# A helical minibinder against threonylcarbamoyl-AMP synthase

Target, threonylcarbamoyl-AMP synthase from a Gammaproteobacteria bacterium: MSKYRIHSIKAVNCLKKIGGVIAYPTEAVFGLGCNPFDEDAINKIMAIKSRSLRKGVIVIASDSSQITPFIKPLFHLGQKRKQEILASWPGANTWILPAKPSIPKWLTGEHDTIAIRITNHPVAKEICRFYKGAIVSTSANHHGYTPAVTAMECHRYLKIKPDYIHPGKVGNNSKPSSIRDGISGKVLR

Starting binder, 92 residues: SFDAFLADVERRLKGLDEDDFARRMKMPPRLNHYRDQASLRFLIAAARSLIRRLRRYLRSREPSSPRSRRRARRALRRAERILARYERAAAR

This is the structural model for those sequences.
């Protein structure tokens, strides 16, 4: 049982409320998260960051069952690419993948794609498991500033506060996730 | 614009109606229980999101044509029927 179990339950209770935004640790930095279908929560994240999310956002999950509903079937990309994507997860590898038509534009941005990662960070994974769904992930920073890497930095540096700040620690694998285009395979970051 | 908003809502509603999970729900359940539950939770969340947007639009005092408002009401009824179907499936 995680030593953070009670805190992860509190974070999940926040995610279930309309407009609920959490800050939580990920592989390298703290992220801001919410229910992907909660437009009010997305708007609060934009206010915290002082930034539009027109590029879309990353959605993270604890396993493939939580991401499959968001995306078109991976076999459409060919067997080699499908295997490459699945072999990279769980891990610090984000793929930009064709989105299903039901996905709101605040997740995809101006494209018909969505950025997805299956996380191996123990706290982020626990939150997704308890929530029983994928959640939004974007860096916990005001636009132009370095992302928070501790819960204290979230408390200190975010002027508009998330509704809950998880006290866990970021991972030691310390670079931001790679980002790759699922269609072309090109490394974008 | 109201036309872009409604077109987006209608695109998303069509995607919910034509979802692969929704088609499989007509078959006897023999599939992975977690996978079916995750897809059903997703579909319910997506439908609720559309209903919330449509109800907000219909309560708005912003200028809109009677035609656009009738179109939004039709979309709302469709979204509500979709949600009810999925909620009944979840109760089983």
């Amino acid at each position: 049982m995680s030593k953070y179990r009670i805190h992860s339950i509190k974070a999940v209770n926040c995610l279930k409320k309309i407009g609920g935004v959490i800050a939580y640790p990920t592989e390298a930095v703290f992220g801001l998260g919410c229910n992907p279908f909660d437009e009010d929560a997305i708007n609060k994240i934009m206010a915290i960051k002082s930034r539009s999310l027109r590029k879309g956002v990353i959605v993270i999950a604890s396993d493939s069952s939580q991401i499959t509903p968001f995306i078109k079937p991976l076999f459409h990309l060919g067997q080699k690419r499908k295997q490459e994507i699945l072999a990279s997860w769980p891990g610090a590898n984000t793929w930009i993948l064709p989105a299903k038509p039901s996905i709101p534009k605040w997740l995809t941005g101006e494209h018909d794609t969505i950025a997805i990662r299956i996380t191996n960070h123990p706290v982020a994974k626990e939150i997704c498991r308890f929530y029983k769904g994928a959640i939004v992930s974007t860096s916990a920073n005001h636009h132009g500033y370095t992302p928070a890497v501790t819960a204290m930095e979230c408390h200190r540096y975010l002027k508009i506060k998330p509704d809950y700040i998880h006290p866990g620690k970021v991972g030691n694998n310390s670079k931001p996730s790679s980002i790759r285009d699922g269609i072309s395979g090109k490394v974008l970051r | 614009s109201f036309d872009a908003f409604l077109a987006d809502v209608e695109r998303r509603l069509k995607g919910l109606d034509e979802d692969d999970f929704a088609r499989r729900m007509k078959m006897p359940p023999r599939l992975n229980h977690y996978r079916d539950q995750a897809s059903l939770r997703f579909l319910i969340a997506a439908a609720r999101s559309l209903i919330r947007r449509l109800r907000r639009y219909l309560r708005s005092r912003e200028p809109s044509s009677p035609r656009s408002r009738r179109r939004a009401r039709r979309a709302l009824r469709r979204a509500e029927r979709i949600l009810a179907r999925y909620e009944r499936a979840a109760a089983r």

In the starting complex, binder helix 1 ran along the target's Lys100–Lys105 stretch. Helix 2 crossed the target's Phe37, Pro69 and Phe70, with polar contacts at Asp40, Glu39 and Lys132. All structures and binding outcomes here were computed, and none was measured. Mutations always refer to the binder, and each mutant was compared with the baseline, the best design up to that point.

## Mutant 1

The binder bearing Ala46→Phe and Arg56→His was predicted to bind far worse than the baseline. It had no reliable pose. Ala46 had rested against target Phe37, perhaps leaving no room for a ring, and mostly neutral histidine was a poor substitute in Arg56's salt bridge to target Asp40.

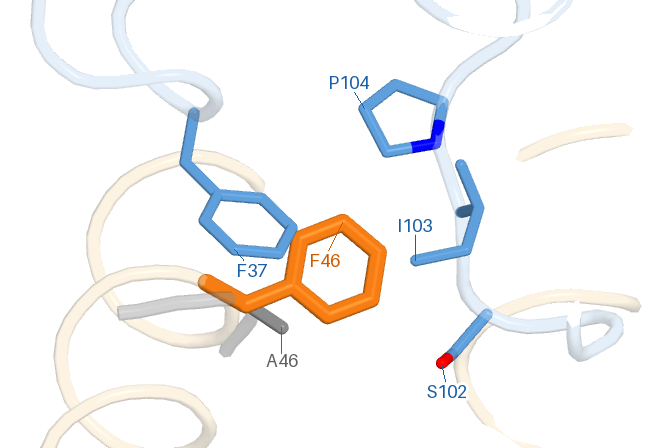
Ala46→Phe overlaid on the baseline pose near target Phe37 and Ile103, with the old side chain gray, the new orange and target residues blue. These views use one predicted model apiece and draw its polar contacts as dashes; the text counts only contacts that most of the models share.

## Mutant 2

With Arg12→Glu, Tyr34→Glu, Gln37→Arg and Ser39→Gln, predicted affinity improved, and all four were carried forward. Glu12 still lay against target Ser102 and Pro104, though without arginine's backbone hydrogen bond. Gln39 packed on target Pro69, which serine had only grazed, while Glu34 brushed target Ser65 and Arg37 made no lasting contact. Binder Asp8 gained a salt bridge to target Lys105, and binder Arg53 lost its bridge to target Glu39. Removing positive charge near that lysine may have helped.

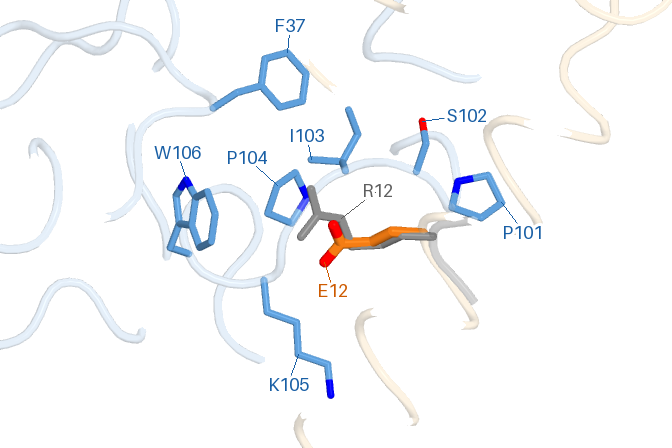
Arg12→Glu beside target Ser102, Pro104 and Lys105.

## Mutant 3

By prediction, Glu12→Leu with Arg52→Leu probably left affinity unchanged, so the baseline stood. Leu12 added contact with target Ile103, while Leu52 nearly lost touch with target Ile18. The binder's Arg53 bridge returned and its Asp8 bridge disappeared, so gains and losses may have cancelled.

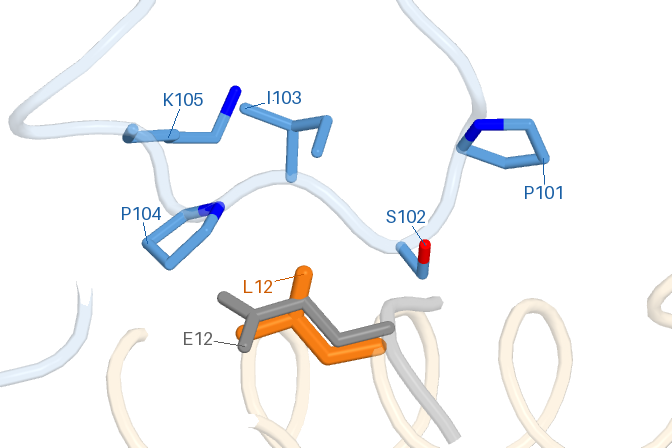
Glu12→Leu beside target Ser102, Ile103 and Pro104.

## Mutant 4

Glu12→Val, Leu16→Ile, Glu34→Thr and Phe42→Ile gave a binder predicted to be looser than the baseline. Ile42 kept target Phe37, Pro69 and Phe70 but missed Ile103. Val12 lost target Pro104, Ile16 withdrew from target Ser102, and Thr34 still only grazed target Ser65. These β-branched side chains, also less suited to helices, apparently filled the interface less fully.

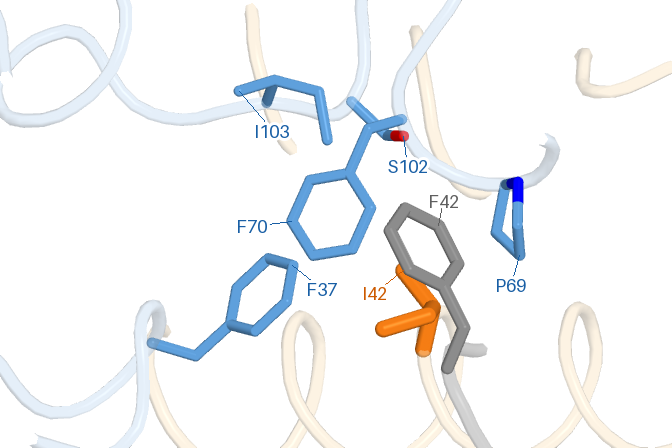
Phe42→Ile among target Phe37, Pro69, Phe70 and Ile103.

## Mutant 5

Once Arg35→Glu and Ala38→Ser were introduced, the baseline was outperformed in predicted binding, and both were retained. Ser38 preserved alanine's packing on target Ser65 and added a hydrogen bond to it. Glu35 only skimmed target Ser65 and Thr68. The small hydroxyl was the more visible explanation, although neither mutation was tried alone.

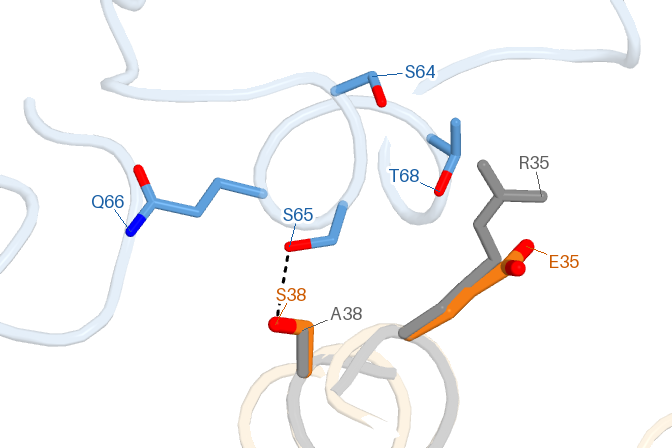
Ala38→Ser and Arg35→Glu near target Ser65 and Thr68.

## Mutant 6

Put simply, Gln39→Asp, Ala46→Gly, Arg52→Pro and Arg56→Val made predicted binding far weaker. No dependable pose emerged. The original residues had touched target Pro69, Phe37, Ile18 and Asp40, respectively. Glycine and proline probably also destabilized helix 2, which carried all four contacts.

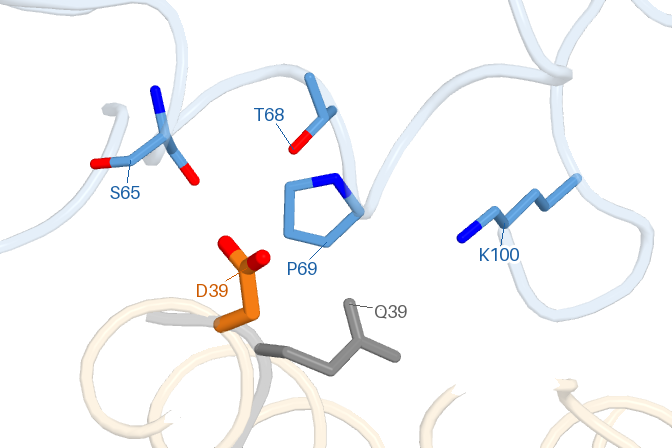
Gln39→Asp overlaid on the baseline pose near target Pro69 and Lys100.

## Mutant 7

The mutant carrying Phe2→Ile, Gly15→Ser, Phe21→Lys and Leu43→Asn was predicted to bind better than the baseline, and replaced it. Gly15 had scarcely reached target Pro101 and Ser102, whereas serine packed on both and hydrogen-bonded to the Ser102 backbone. This plausibly outweighed the loss of the binder's Asp8 salt bridge. The other three positions made no persistent target contact, though indirect effects remained possible.

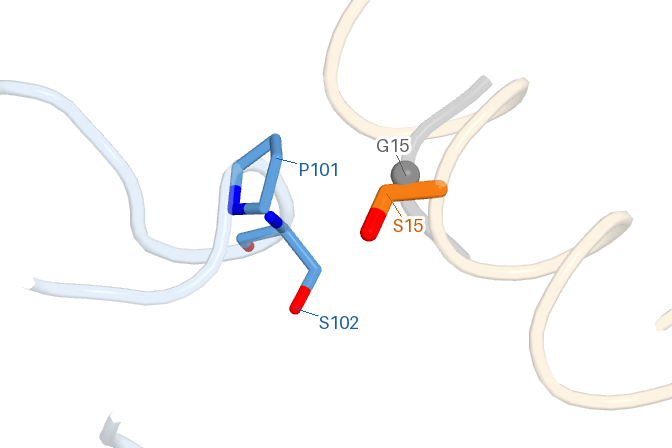
Gly15→Ser beside target Pro101 and Ser102.

## Mutant 8

After Ala45→Pro and Glu62→Ala, computed affinity worsened sharply. Pro45 barely met target Phe37, where alanine had packed. Binder Gln39 lost its packing on target Pro69, and binder Arg41 its hydrogen bond to target Lys132. Proline lacks the amide hydrogen a helix needs and probably distorted helix 2. Position 62, in a loop, had no steady target contact.

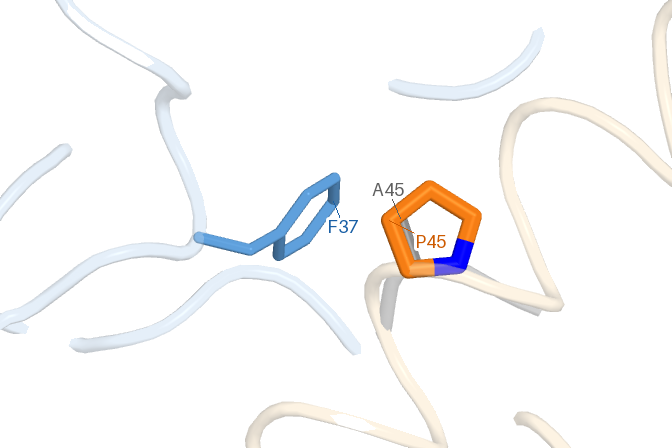
Ala45→Pro beside target Phe37.

## Mutant 9

In the model, Arg55→Gln and Glu80→Gln probably did not alter affinity, and neither was adopted. These positions, on helices 2 and 3, had no lasting target contact before or after, consistent with their tolerating the loss of charge.

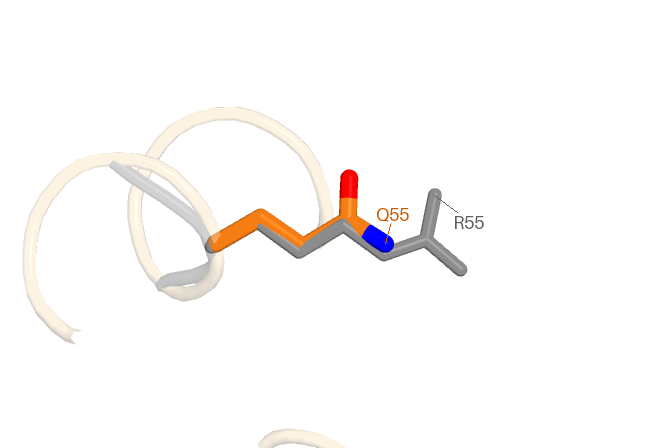
Arg55→Gln, with no target residue close enough to draw.

## Mutant 10

Glu34→Tyr with Phe42→Gln yielded a binder likely to be far looser than the baseline. It lacked a credible pose. Phe42 had covered target Phe37, Pro69, Phe70 and Ile103, a nonpolar patch ill suited to an amide. Tyr34 had been present in the starting design, which made position 42 the likelier cause.

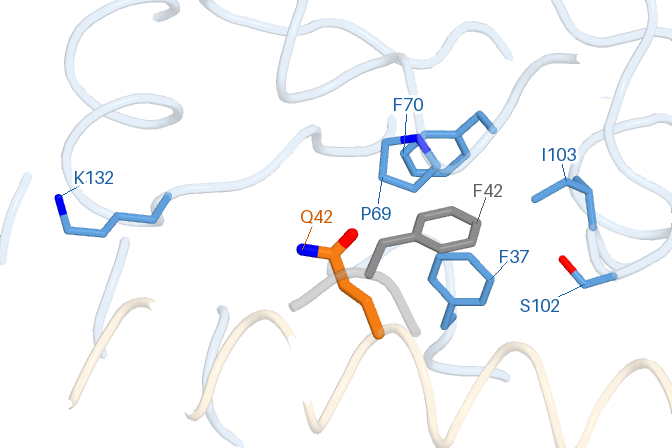
Phe42→Gln among target Phe37, Pro69, Phe70 and Ile103.

## Mutant 11

When Glu34→Arg and Arg41→Lys were made, the baseline remained by far the better predicted binder. Arg34 packed more closely on target Ser65 than glutamate had. Lys41 still lay against target Lys132 but lost the hydrogen bond to its backbone, suggesting that arginine's guanidinium offered more than charge. These modest contact changes did not fully explain so large a drop.

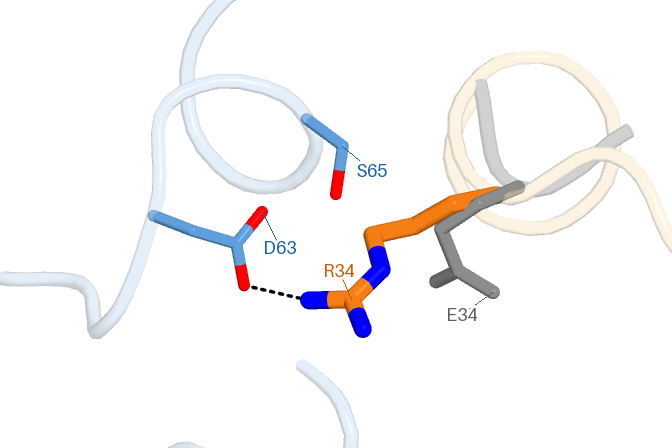
Glu34→Arg near target Asp63 and Ser65.

## Mutant 12

Together, Asp8→His, Glu35→Phe, Arg41→Glu and Arg56→Tyr made the binder hold far less tightly in the prediction. No trustworthy pose was found. Glu41 could not donate arginine's hydrogen bond to target Lys132, nor could Tyr56 form a salt bridge with target Asp40. Asp8 had packed on target Lys105, while Glu35 had been peripheral.

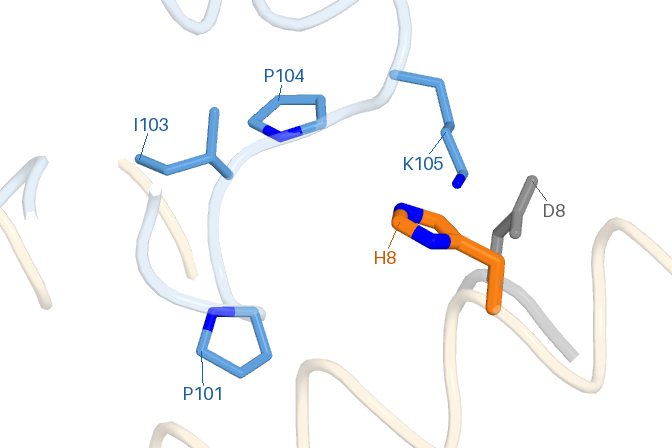
Asp8→His overlaid on the baseline pose near target Pro101 and Lys105.

## Mutant 13

The binder bearing Asp8→Ala, Arg11→Glu, Arg41→Lys and Arg53→Ala was expected to bind far worse than the baseline. It took a different pose, with Ala8 on target Pro101 and Glu11 just reaching target Pro73 and His76. The three arginines' contacts with target Pro101, Lys132 and Trp106 were gone. Although Arg11 had sat near the like charge of target Lys105, reversing its charge brought no evident benefit.

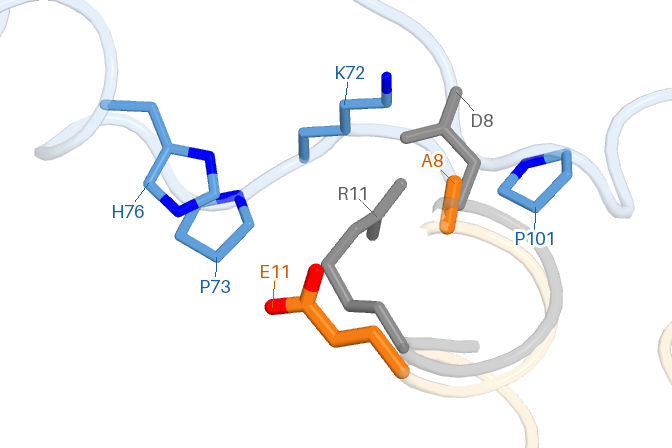
Arg11→Glu and Asp8→Ala near target Pro73, His76 and Pro101, with the old binder overlaid on the new pose.

## Mutant 14

With Arg11→Val, Ser15→Gln, Gln39→His and Ser49→Pro, modelled affinity fell steeply. The pose shifted: Val11 and His39 had no steady target contact, Gln15 bonded to target Lys100, and Pro49 lay on target Ser102. Backbone hydrogen bonds to target Pro101, Ser102 and Phe37, from binder positions 11, 15 and 49, were lost. Proline may also have bent helix 2.

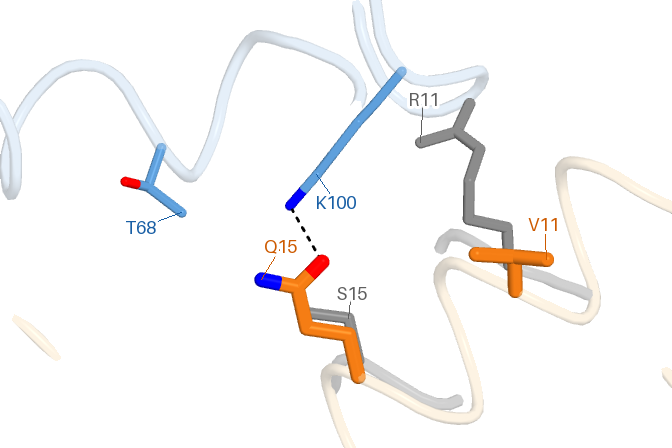
Ser15→Gln and Arg11→Val near target Thr68 and Lys100, with the old binder overlaid on the new pose.

## Mutant 15

According to the model, Arg11→Glu, Glu12→Asp, Glu35→Gln and Phe42→Leu probably lowered affinity greatly. The pose was too uncertain to read. Glu11 could not donate a hydrogen bond to target Pro101, and the shorter Asp12 and Leu42 may have underfilled their sites. Position 35 had offered little contact to lose.

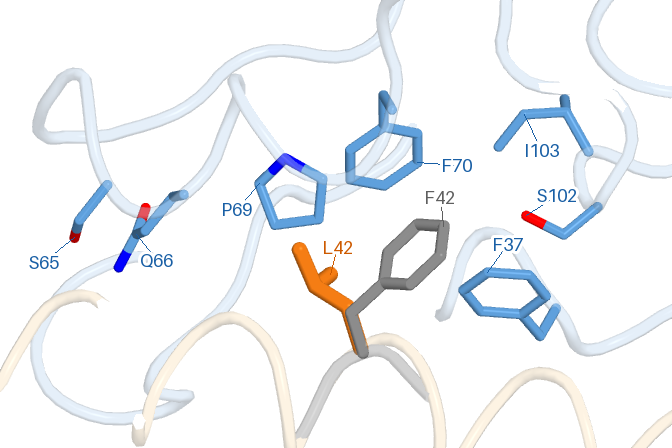
Phe42→Leu overlaid on the baseline pose among target Phe37, Pro69, Phe70 and Ile103.

## Mutant 16

Asp8→Pro, Arg11→Ser, Arg41→Tyr and Arg53→Thr produced a binder predicted to be much looser than the baseline. No convincing pose resulted. The mutations removed the arginines that had reached target Pro101, Lys132 and Trp106 and put proline into helix 1, so no single cause could be assigned.

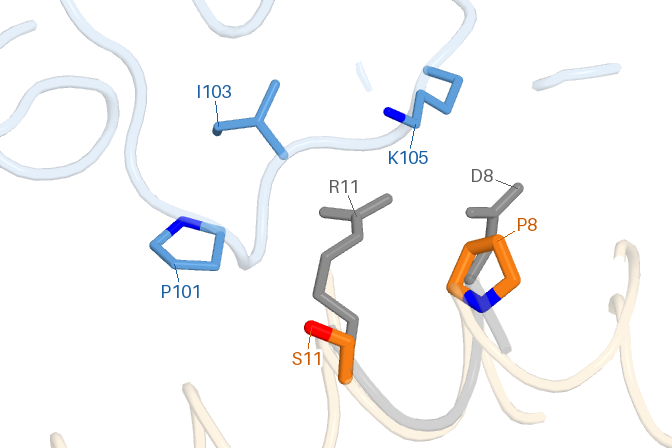
Arg11→Ser and Asp8→Pro overlaid on the baseline pose near target Pro101 and Lys105.

## The final design and the target's preferences

Mutant 7, which also carried the mutations of mutants 2 and 5, was the best overall. It had a confidently modelled interface and was predicted to bind far better than the starting design.

Final sequence: SIDAFLADVERELKSLDEDDKARRMKMPPRLNHEEDRSQLRFNIAAARSLIRRLRRYLRSREPSSPRSRRRARRALRRAERILARYERAAAR

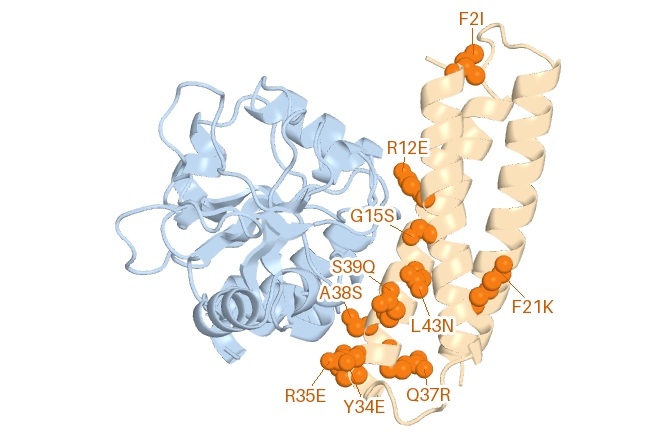
The final complex, with the target pale blue, the binder pale orange and side chains differing from the start as orange spheres.

The predictions favored a nonpolar center: binder Phe42 over target Phe37, Pro69, Phe70 and Ile103, with small Ala45 and Ala46 against Phe37. Around it they favored compact hydrogen-bonding groups, with binder Ser15, Ser38 and Ser49 addressing the backbone of target Ser102, Ser65 and Phe37. Binder Gln39 packed on target Pro69 and bonded to Lys100, while position 12 accepted glutamate or leucine against target Ser102 and Pro104.

Long arginines completed the rim, with binder positions 11 and 41 bonding to the backbone of target Pro101 and Lys132, 53 packing on Trp106, and 56 pairing with Asp40. Because mutations always came in groups, each assignment remained an inference. Still, the predictions consistently disfavored mutants that replaced these four arginines, exchanged Phe42 for a smaller or polar residue, or put proline into either binding helix.